Student: The target is small ribosomal subunit protein uS8x.

Target sequence: MVRISVLNDGLKSMYNAEKRGKRQVMIRPSSKVIIKFLIVMQKHGYIGEFEYVDDHRSGKIVVELNGRLNKCGVISPRFDVGVKEIEGWTARLLPSRQFGFIVLTTSAGIMDHEEARRKNVGGKVLGFFY

Starting minibinder sequence: SGEEEEDERELEAIFKRVAAKFPMPESKAKLAAVIVGLATWDKDATIEEIEKLWEKAIKEAYEEYKAQ

Modelled complex:
């Protein structure tokens, strides 16, 4: 059985909770990558507020869900994607060019594909949400 | 990042091995592999299961590529 990532587990929890109509979900363990992914999602209005909770272990994150998240997930393996390749990926992976985001890890940080294009940076594909 | 990085390296190696069987632009093979991942990301698939799914999807992409 392949264990893909802690990020994958967190995004699964969010997707399942949103699909079931829950207004909150707890993600554990916490990680810097998950927090940065959540910041991108929150910036675009797909989730509400979230709060780190110190449980004296690996930490927890409580995320408010607002009914706008249709799907999210990890893309594995983390393929390298150049700036010129971003359009091809969005066209194949997202429901439309105006709806949804691909999240990349770049030398300039974790960001969505629109910011990556504006900063003219490529990176490794991390996941998506829409 | 240790166990997750090992899994990523193993998956990258498997992708390269499978893609080498079907000569086409690497970007087309990557997209085929990602589309399988989107369909199975919420399942507990073994590496052997992932490799079989990738081989099928990449072969199909190759056949489409050759038909152009």
């Amino acid at each position: 059985m392949v264990r893909i990532s802690v990020l994958n587990d967190g995004l699964k929890s969010m997707y399942n909770a949103e699909k079931r109509g829950k207004r909150q979900v707890m993600i554990r363990p916490s990680s810097k990558v998950i927090i940065k992914f959540l910041i991108v999602m929150q910036k675009h209005g797909y989730i509400g507020e979230f709060e780190y909770v110190d449980d004296h272990r690996s930490g927890k994150i409580v995320v408010e869900l607002n009914g706008r998240l249709n799907k999210c997930g990890v893309i594995s393996p983390r393929f390298d994607v150049g700036v010129k390749e971003i359009e091809g990926w969005t066209a194949r992976l997202l429901p439309s060019r105006q709806f949804g985001f691909i999240v990349l890890t770049t030398s300039a940080g974790i960001m969505d594909h629109e910011e990556a294009r504006r900063k003219n940076v490529g990176g490794k594909v991390l996941g998506f949400f829409y | 990042s240790g166990e997750e990085e090992e899994d990523e390296r193993e998956l990258e190696a498997i992708f390269k091995r499978v893609a080498a069987k079907f000569p086409m632009p690497e970007s087309k093979a990557k997209l085929a592999a990602v589309i399988v991942g989107l369909a199975t990301w919420d399942k507990d698939a073994t590496i052997e299961e992932i490799e079989k799914l990738w081989e099928k999807a990449i072969k199909e992409a190759y056949e489409e590529y050759k038909a152009q």

Tutor: All structures and binding effects here are computed predictions, not laboratory measurements.

Student: Would A57K hurt how this binder sticks to the target?

Tutor: No, likely no real effect, so the starting design remains our template, the best so far. Position 57, in the binder's third helix, makes no steady target contact as alanine or lysine. Elsewhere, binder Glu3 loses its salt bridge to target Arg3 at no apparent cost.

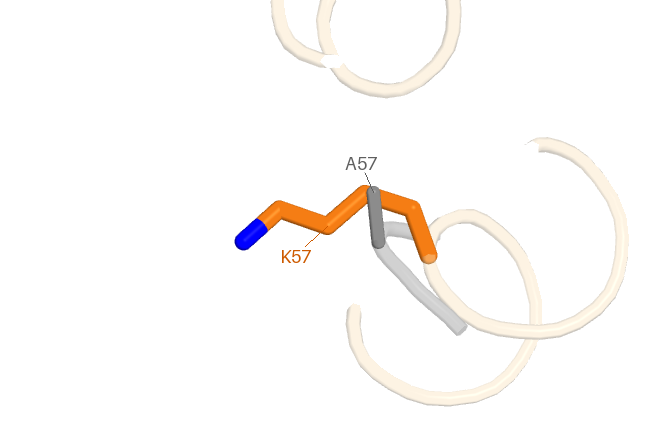
A57K, with the old side chain gray and the new one orange; target residues, blue in close-ups, are too distant to appear here. Dashes in these pictures mark polar contacts in a single prediction; the text follows the consensus of the predictions, so the two can differ.

Student: If we introduce E12M, should we expect the binder to improve?

Tutor: Yes, improvement is expected, and this mutant becomes the template. In the binder's first helix, Glu12 only grazes target Pro77, whereas Met12 rests against both Pro77 and Phe79 in that target loop. Their nonpolar rings probably suit a hydrophobic neighbour better than a charged one. Binder Glu4 also gains contact with target Ile4.

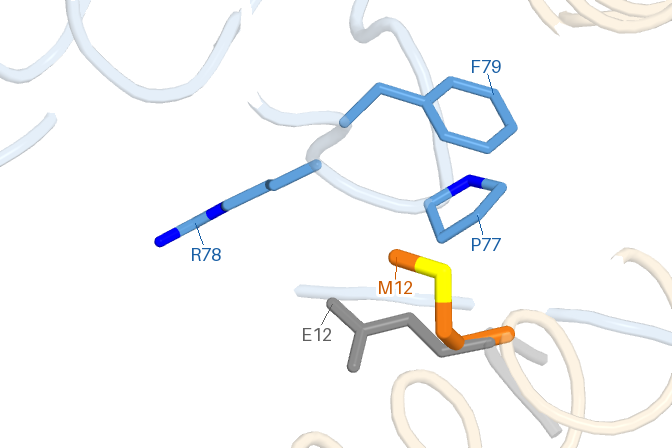
E12M beside target Pro77, Arg78 and Phe79.

Student: Would you classify D42Q as affinity-enhancing, affinity-reducing or neutral?

Tutor: Neutral, by prediction, so the template stays. Asp42, in a binder loop, hardly reaches target Lys12 and Tyr15. Gln42 lies against Tyr15 and hydrogen-bonds to Lys12 through its own backbone, while binder Glu4 loses target Ile4. The closer local fit brings no net benefit.

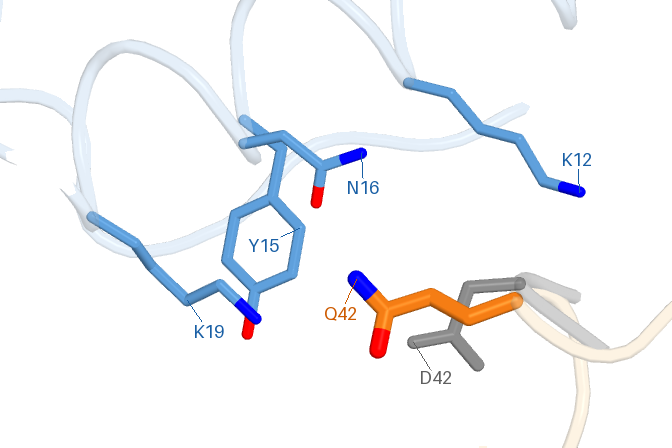
D42Q with target Lys12, Tyr15, Asn16 and Lys19.

Student: Would E8D weaken the binder's hold?

Tutor: No, little change is predicted, and we keep the template. Glu8, in the binder's first helix, touches target Pro77 and hydrogen-bonds to the backbone of target Arg78. Asp8 does both and also leans on Arg78, so the shorter acid seems able to do the same job.

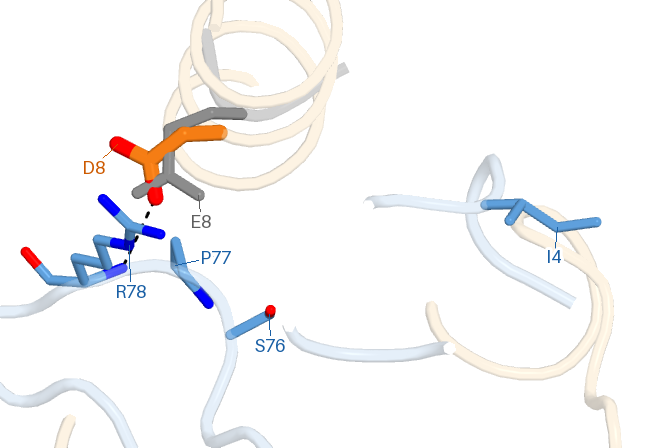
E8D among target Ile4, Ser76, Pro77 and Arg78.

Student: Should we expect an improvement from K30D and T46I together?

Tutor: No, expect a large decline, so neither swap is kept. In the template's second helix, Lys30 lies against target Phe79 and Trp89 and hydrogen-bonds to the backbone of target Asp80. Binder loop residue Thr46 just brushes target Met1 and Val2.

The mutant cannot be placed reliably on the target, so its contacts are unknown. Aspartate lacks lysine's long hydrocarbon stem and hydrogen-bond donor, which could matter, but this pair cannot tell us how the blame divides.

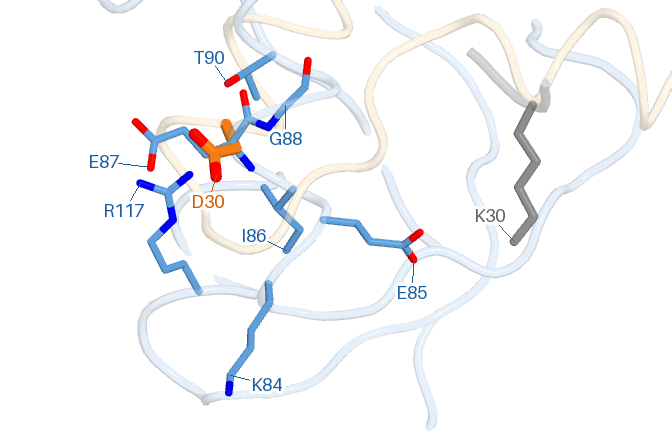
K30D, with the mutant laid onto the template's pose, near target Lys84, Glu85, Ile86, Glu87, Gly88, Thr90 and Arg117.

Student: How would you classify A45Y?

Tutor: As neutral for predicted affinity, leaving the template unchanged. Binder loop residue Ala45 forms a backbone-to-backbone hydrogen bond with target Val2. Tyr45 keeps it and bonds similarly to target Met1. These are main-chain interactions, which may explain why such a different side chain is tolerated.

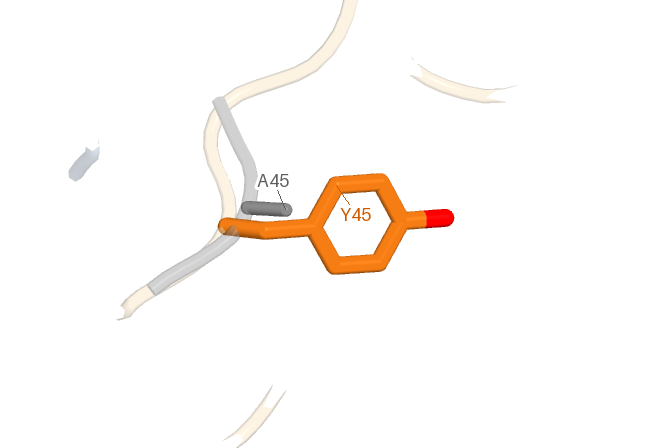
A45Y, with no target residue near enough to be drawn.

Student: Would M12L hurt binding?

Tutor: No, it should make little difference, and the template keeps Met12. Leucine covers the same target residues, Pro77 and Phe79, which suggests that this spot favors hydrophobic character more than methionine specifically. Meanwhile, binder Asp7 gains a salt bridge to target Arg3, and binder Glu4 loses target Ile4.

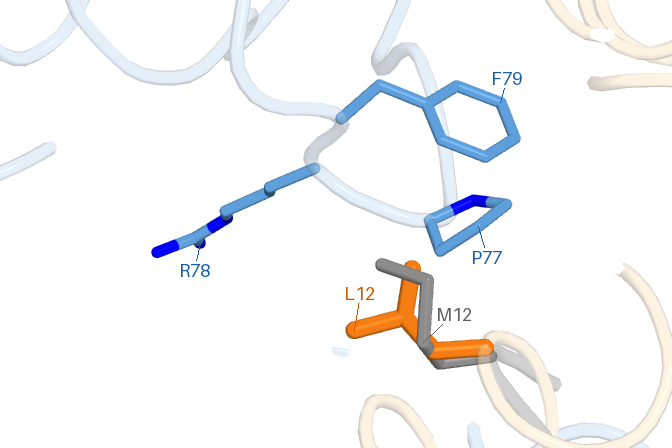
M12L next to target Pro77, Arg78 and Phe79.

Student: If we combine F15L and D42E, should the binder improve?

Tutor: No, expect a steep decline, so the template stands. Phe15, in the binder's first helix, sits against target Phe79, while binder Asp42 skims target Lys12 and Tyr15. No trustworthy bound arrangement emerges for the mutant. Losing an aromatic pairing is a plausible cause, especially as position 42 tolerates glutamine. Glutamate is charged, though, and neither swap is seen alone.

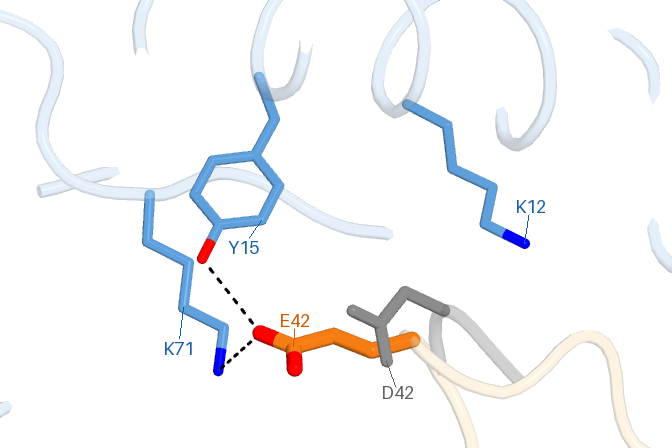
D42E with target Lys12, Tyr15 and Lys71.

Student: Is L38A affinity-enhancing, affinity-reducing or neutral?

Tutor: It's predicted to be affinity-enhancing, and becomes the template. Leu38, in the binder's second helix, contacts target Leu93 and Phe128, and Ala38 keeps only Phe128. But other binder residues gain: Lys30 forms a salt bridge with target Glu85, Ile35 meets target Arg92, and Trp41 meets target Asn8. Trimming the side chain may let the whole helix settle better.

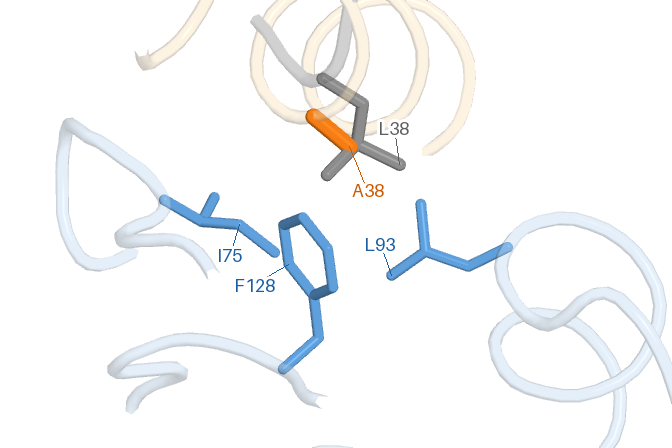
L38A facing target Ile75, Leu93 and Phe128.

Student: Would V34G hurt how the binder sticks?

Tutor: No, it's actually predicted to help, and we carry it forward. Val34, in the binder's second helix, presses on a hydrophobic target patch of Ile75, Phe79, Trp89 and Leu93. Gly34 only grazes the first three. However, binder Leu31 now reaches target Gly88, binder Ala38 reaches target Leu93, and binder Asp7 touches target Arg3, though binder Lys30 loses target Trp89.

Glycine usually destabilizes a helix and offers little surface to bury. Here, a closer approach by its neighbours may outweigh those costs.

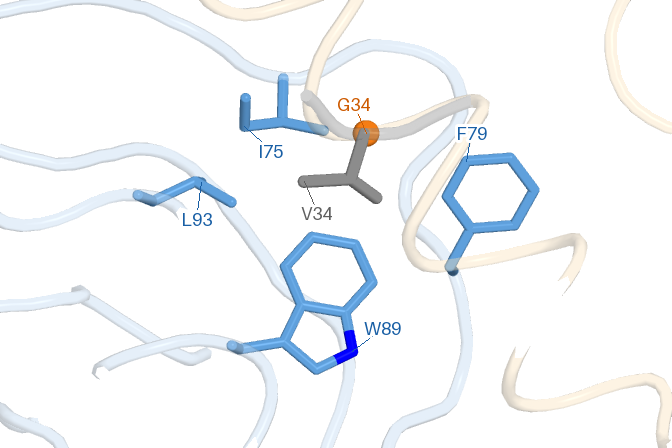
V34G opposite target Ile75, Phe79, Trp89 and Leu93.

Student: Should we expect A45V with I47F to improve the binder?

Tutor: Yes, improvement is expected, and both enter the template. Binder Val45 preserves alanine's backbone bond to target Val2. In the binder's third helix, Ile47 scarcely meets target Met1, whereas Phe47 rests on Val2. Binder Asp44 also gains contact with Met1, while binder Ala38 loses target Leu93. The larger nonpolar side chains may cradle the target's N-terminus better, but neither swap can take the credit alone.

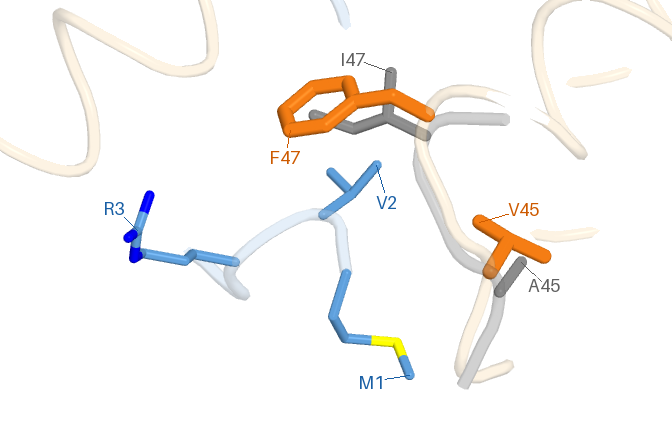
A45V and I47F beside target Met1, Val2 and Arg3.

Student: How would you classify T46I by itself?

Tutor: Affinity-reducing in the prediction, so Thr46 stays. In this template it sits against target Met1, while Ile46 only brushes Met1 and Val2. Binder Trp41 also shifts, leaving target Leu11 and Lys12 for target Ile4 and Ser76, and the binder's own Leu11 loses target Ser76. Threonine may help hold the loop in a shape that seats Trp41. This swap could therefore contribute to the decline with K30D, although the template differs.

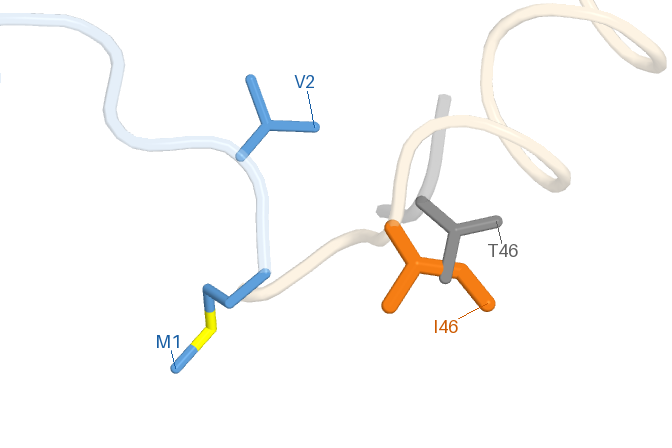
T46I near target Met1 and Val2.

Student: Would G34L hurt binding?

Tutor: Yes, it's predicted to hurt badly, and the template keeps Gly34. Leucine makes solid contact with target Ile75, Trp89 and Leu93, which glycine only skims, and binder Lys30 regains Trp89. Yet binder Ser27 and Lys30 both lose target Glu85, and binder Leu31 loses target Gly88. Since valine also trails glycine, bulk here probably props the helix away from its other partners.

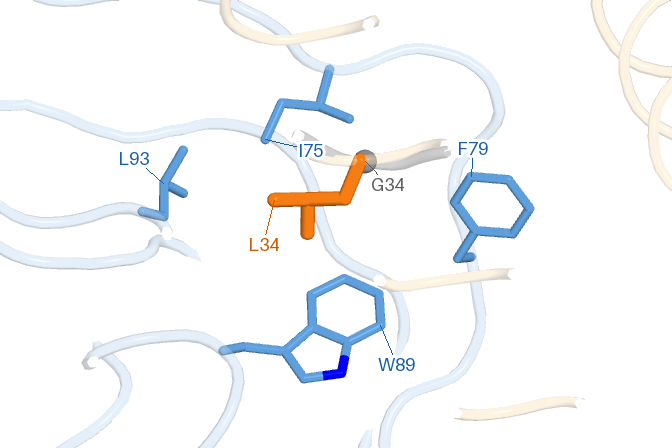
G34L opposite target Ile75, Phe79, Trp89 and Leu93.

Student: If we introduce E3V, should we expect an improvement?

Tutor: No, expect no meaningful change, so the template holds. Glu3, in the binder's first helix, touches target Arg3 and forms a salt bridge with it, while Val3 has no lasting target contact. The bridge seems dispensable, perhaps because water competes for charges near the end of the helix.

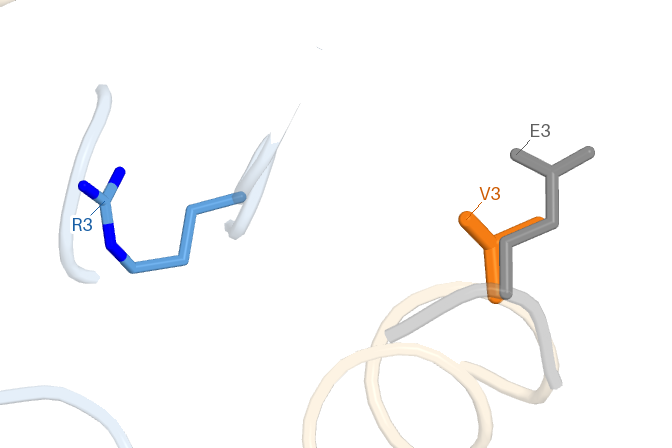
E3V with target Arg3.

Student: Which class does the mutant with G37W and V45Y fall into?

Tutor: It's predicted to be affinity-reducing, so neither swap is adopted. Gly37, in the binder's second helix, lightly touches target Val74 and Ile75. Trp37 hydrogen-bonds to the backbone of Val74 and lies against target Ile75 and Ser76. Binder Tyr45 retains valine's backbone bond to target Val2. However, binder Trp41 loses its hydrogen bonds to target Asn8 and Cys72, and binder Asp42 loses contact with target Lys12.

The new tryptophan may displace that loop. Tyrosine at 45 is neutral against alanine in an earlier template, but here it replaces valine with Phe47 nearby, so it may share the blame.

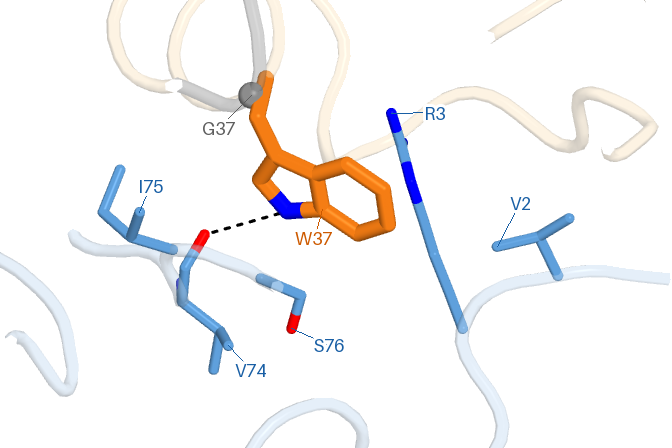
G37W among target Val2, Arg3, Val74, Ile75 and Ser76.

Student: Would S27Y loosen the binder's hold?

Tutor: No, no real effect is predicted, and the template is unchanged. At this position in the binder's second helix, serine and tyrosine both touch target Glu85. Binder Lys30 loses its salt bridge to Glu85, which suggests that this bridge alone is not decisive.

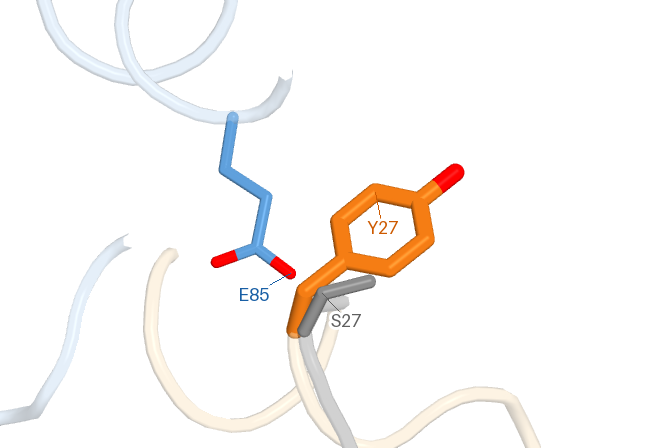
S27Y beside target Glu85.

Student: Which design comes out best overall?

Tutor: The one carrying E12M, V34G, L38A, A45V and I47F. It's predicted to be far better than the start, and its interface is modelled with confidence.

Its sequence: SGEEEEDERELMAIFKRVAAKFPMPESKAKLAAGIVGAATWDKDVTFEEIEKLWEKAIKEAYEEYKAQ

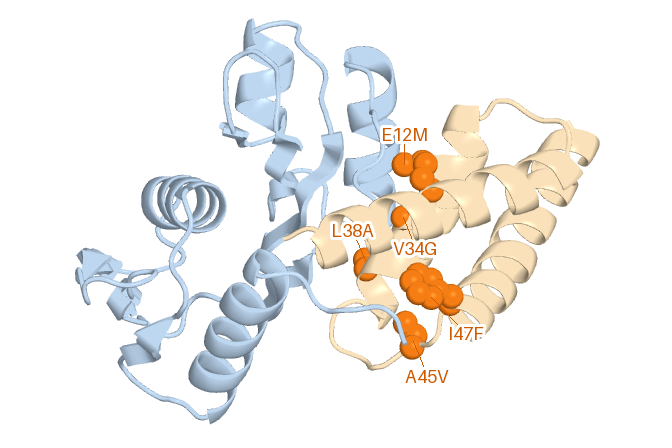
The whole final complex, with the target pale blue, the binder pale orange and the side chains that differ from the start as orange spheres.

Student: So what does this target want from a binder?

Tutor: The predictions favor nonpolar cover for the target's Pro77 and Phe79, with methionine or leucine at binder position 12, alongside binder Leu11, Phe15, Ala33 and Trp54. Either acidic residue at binder position 8 can bond to the backbone of target Arg78.

In the binder's second helix, they favor small residues, glycine at 34 and alanine at 38. These apparently let its Lys30, Leu31 and Ile35 reach the target helix running through Glu85 and Arg92.

They also favor a binder loop that seats Trp41 between the target helix bearing Lys12 and Tyr15 and the strand bearing Cys72. At the target's N-terminus, the preferred binder residues are Thr46 against Met1, and Val45 together with Phe47, which meet Val2 through backbone and side chain respectively.

Binder positions 3, 27 and 57 tolerate the swaps we have discussed. The predictions argue against bulk at 34, isoleucine at 46, and the pairs K30D with T46I, F15L with D42E, and G37W with V45Y. On this target, a larger side chain can gain contacts of its own while costing its neighbours theirs.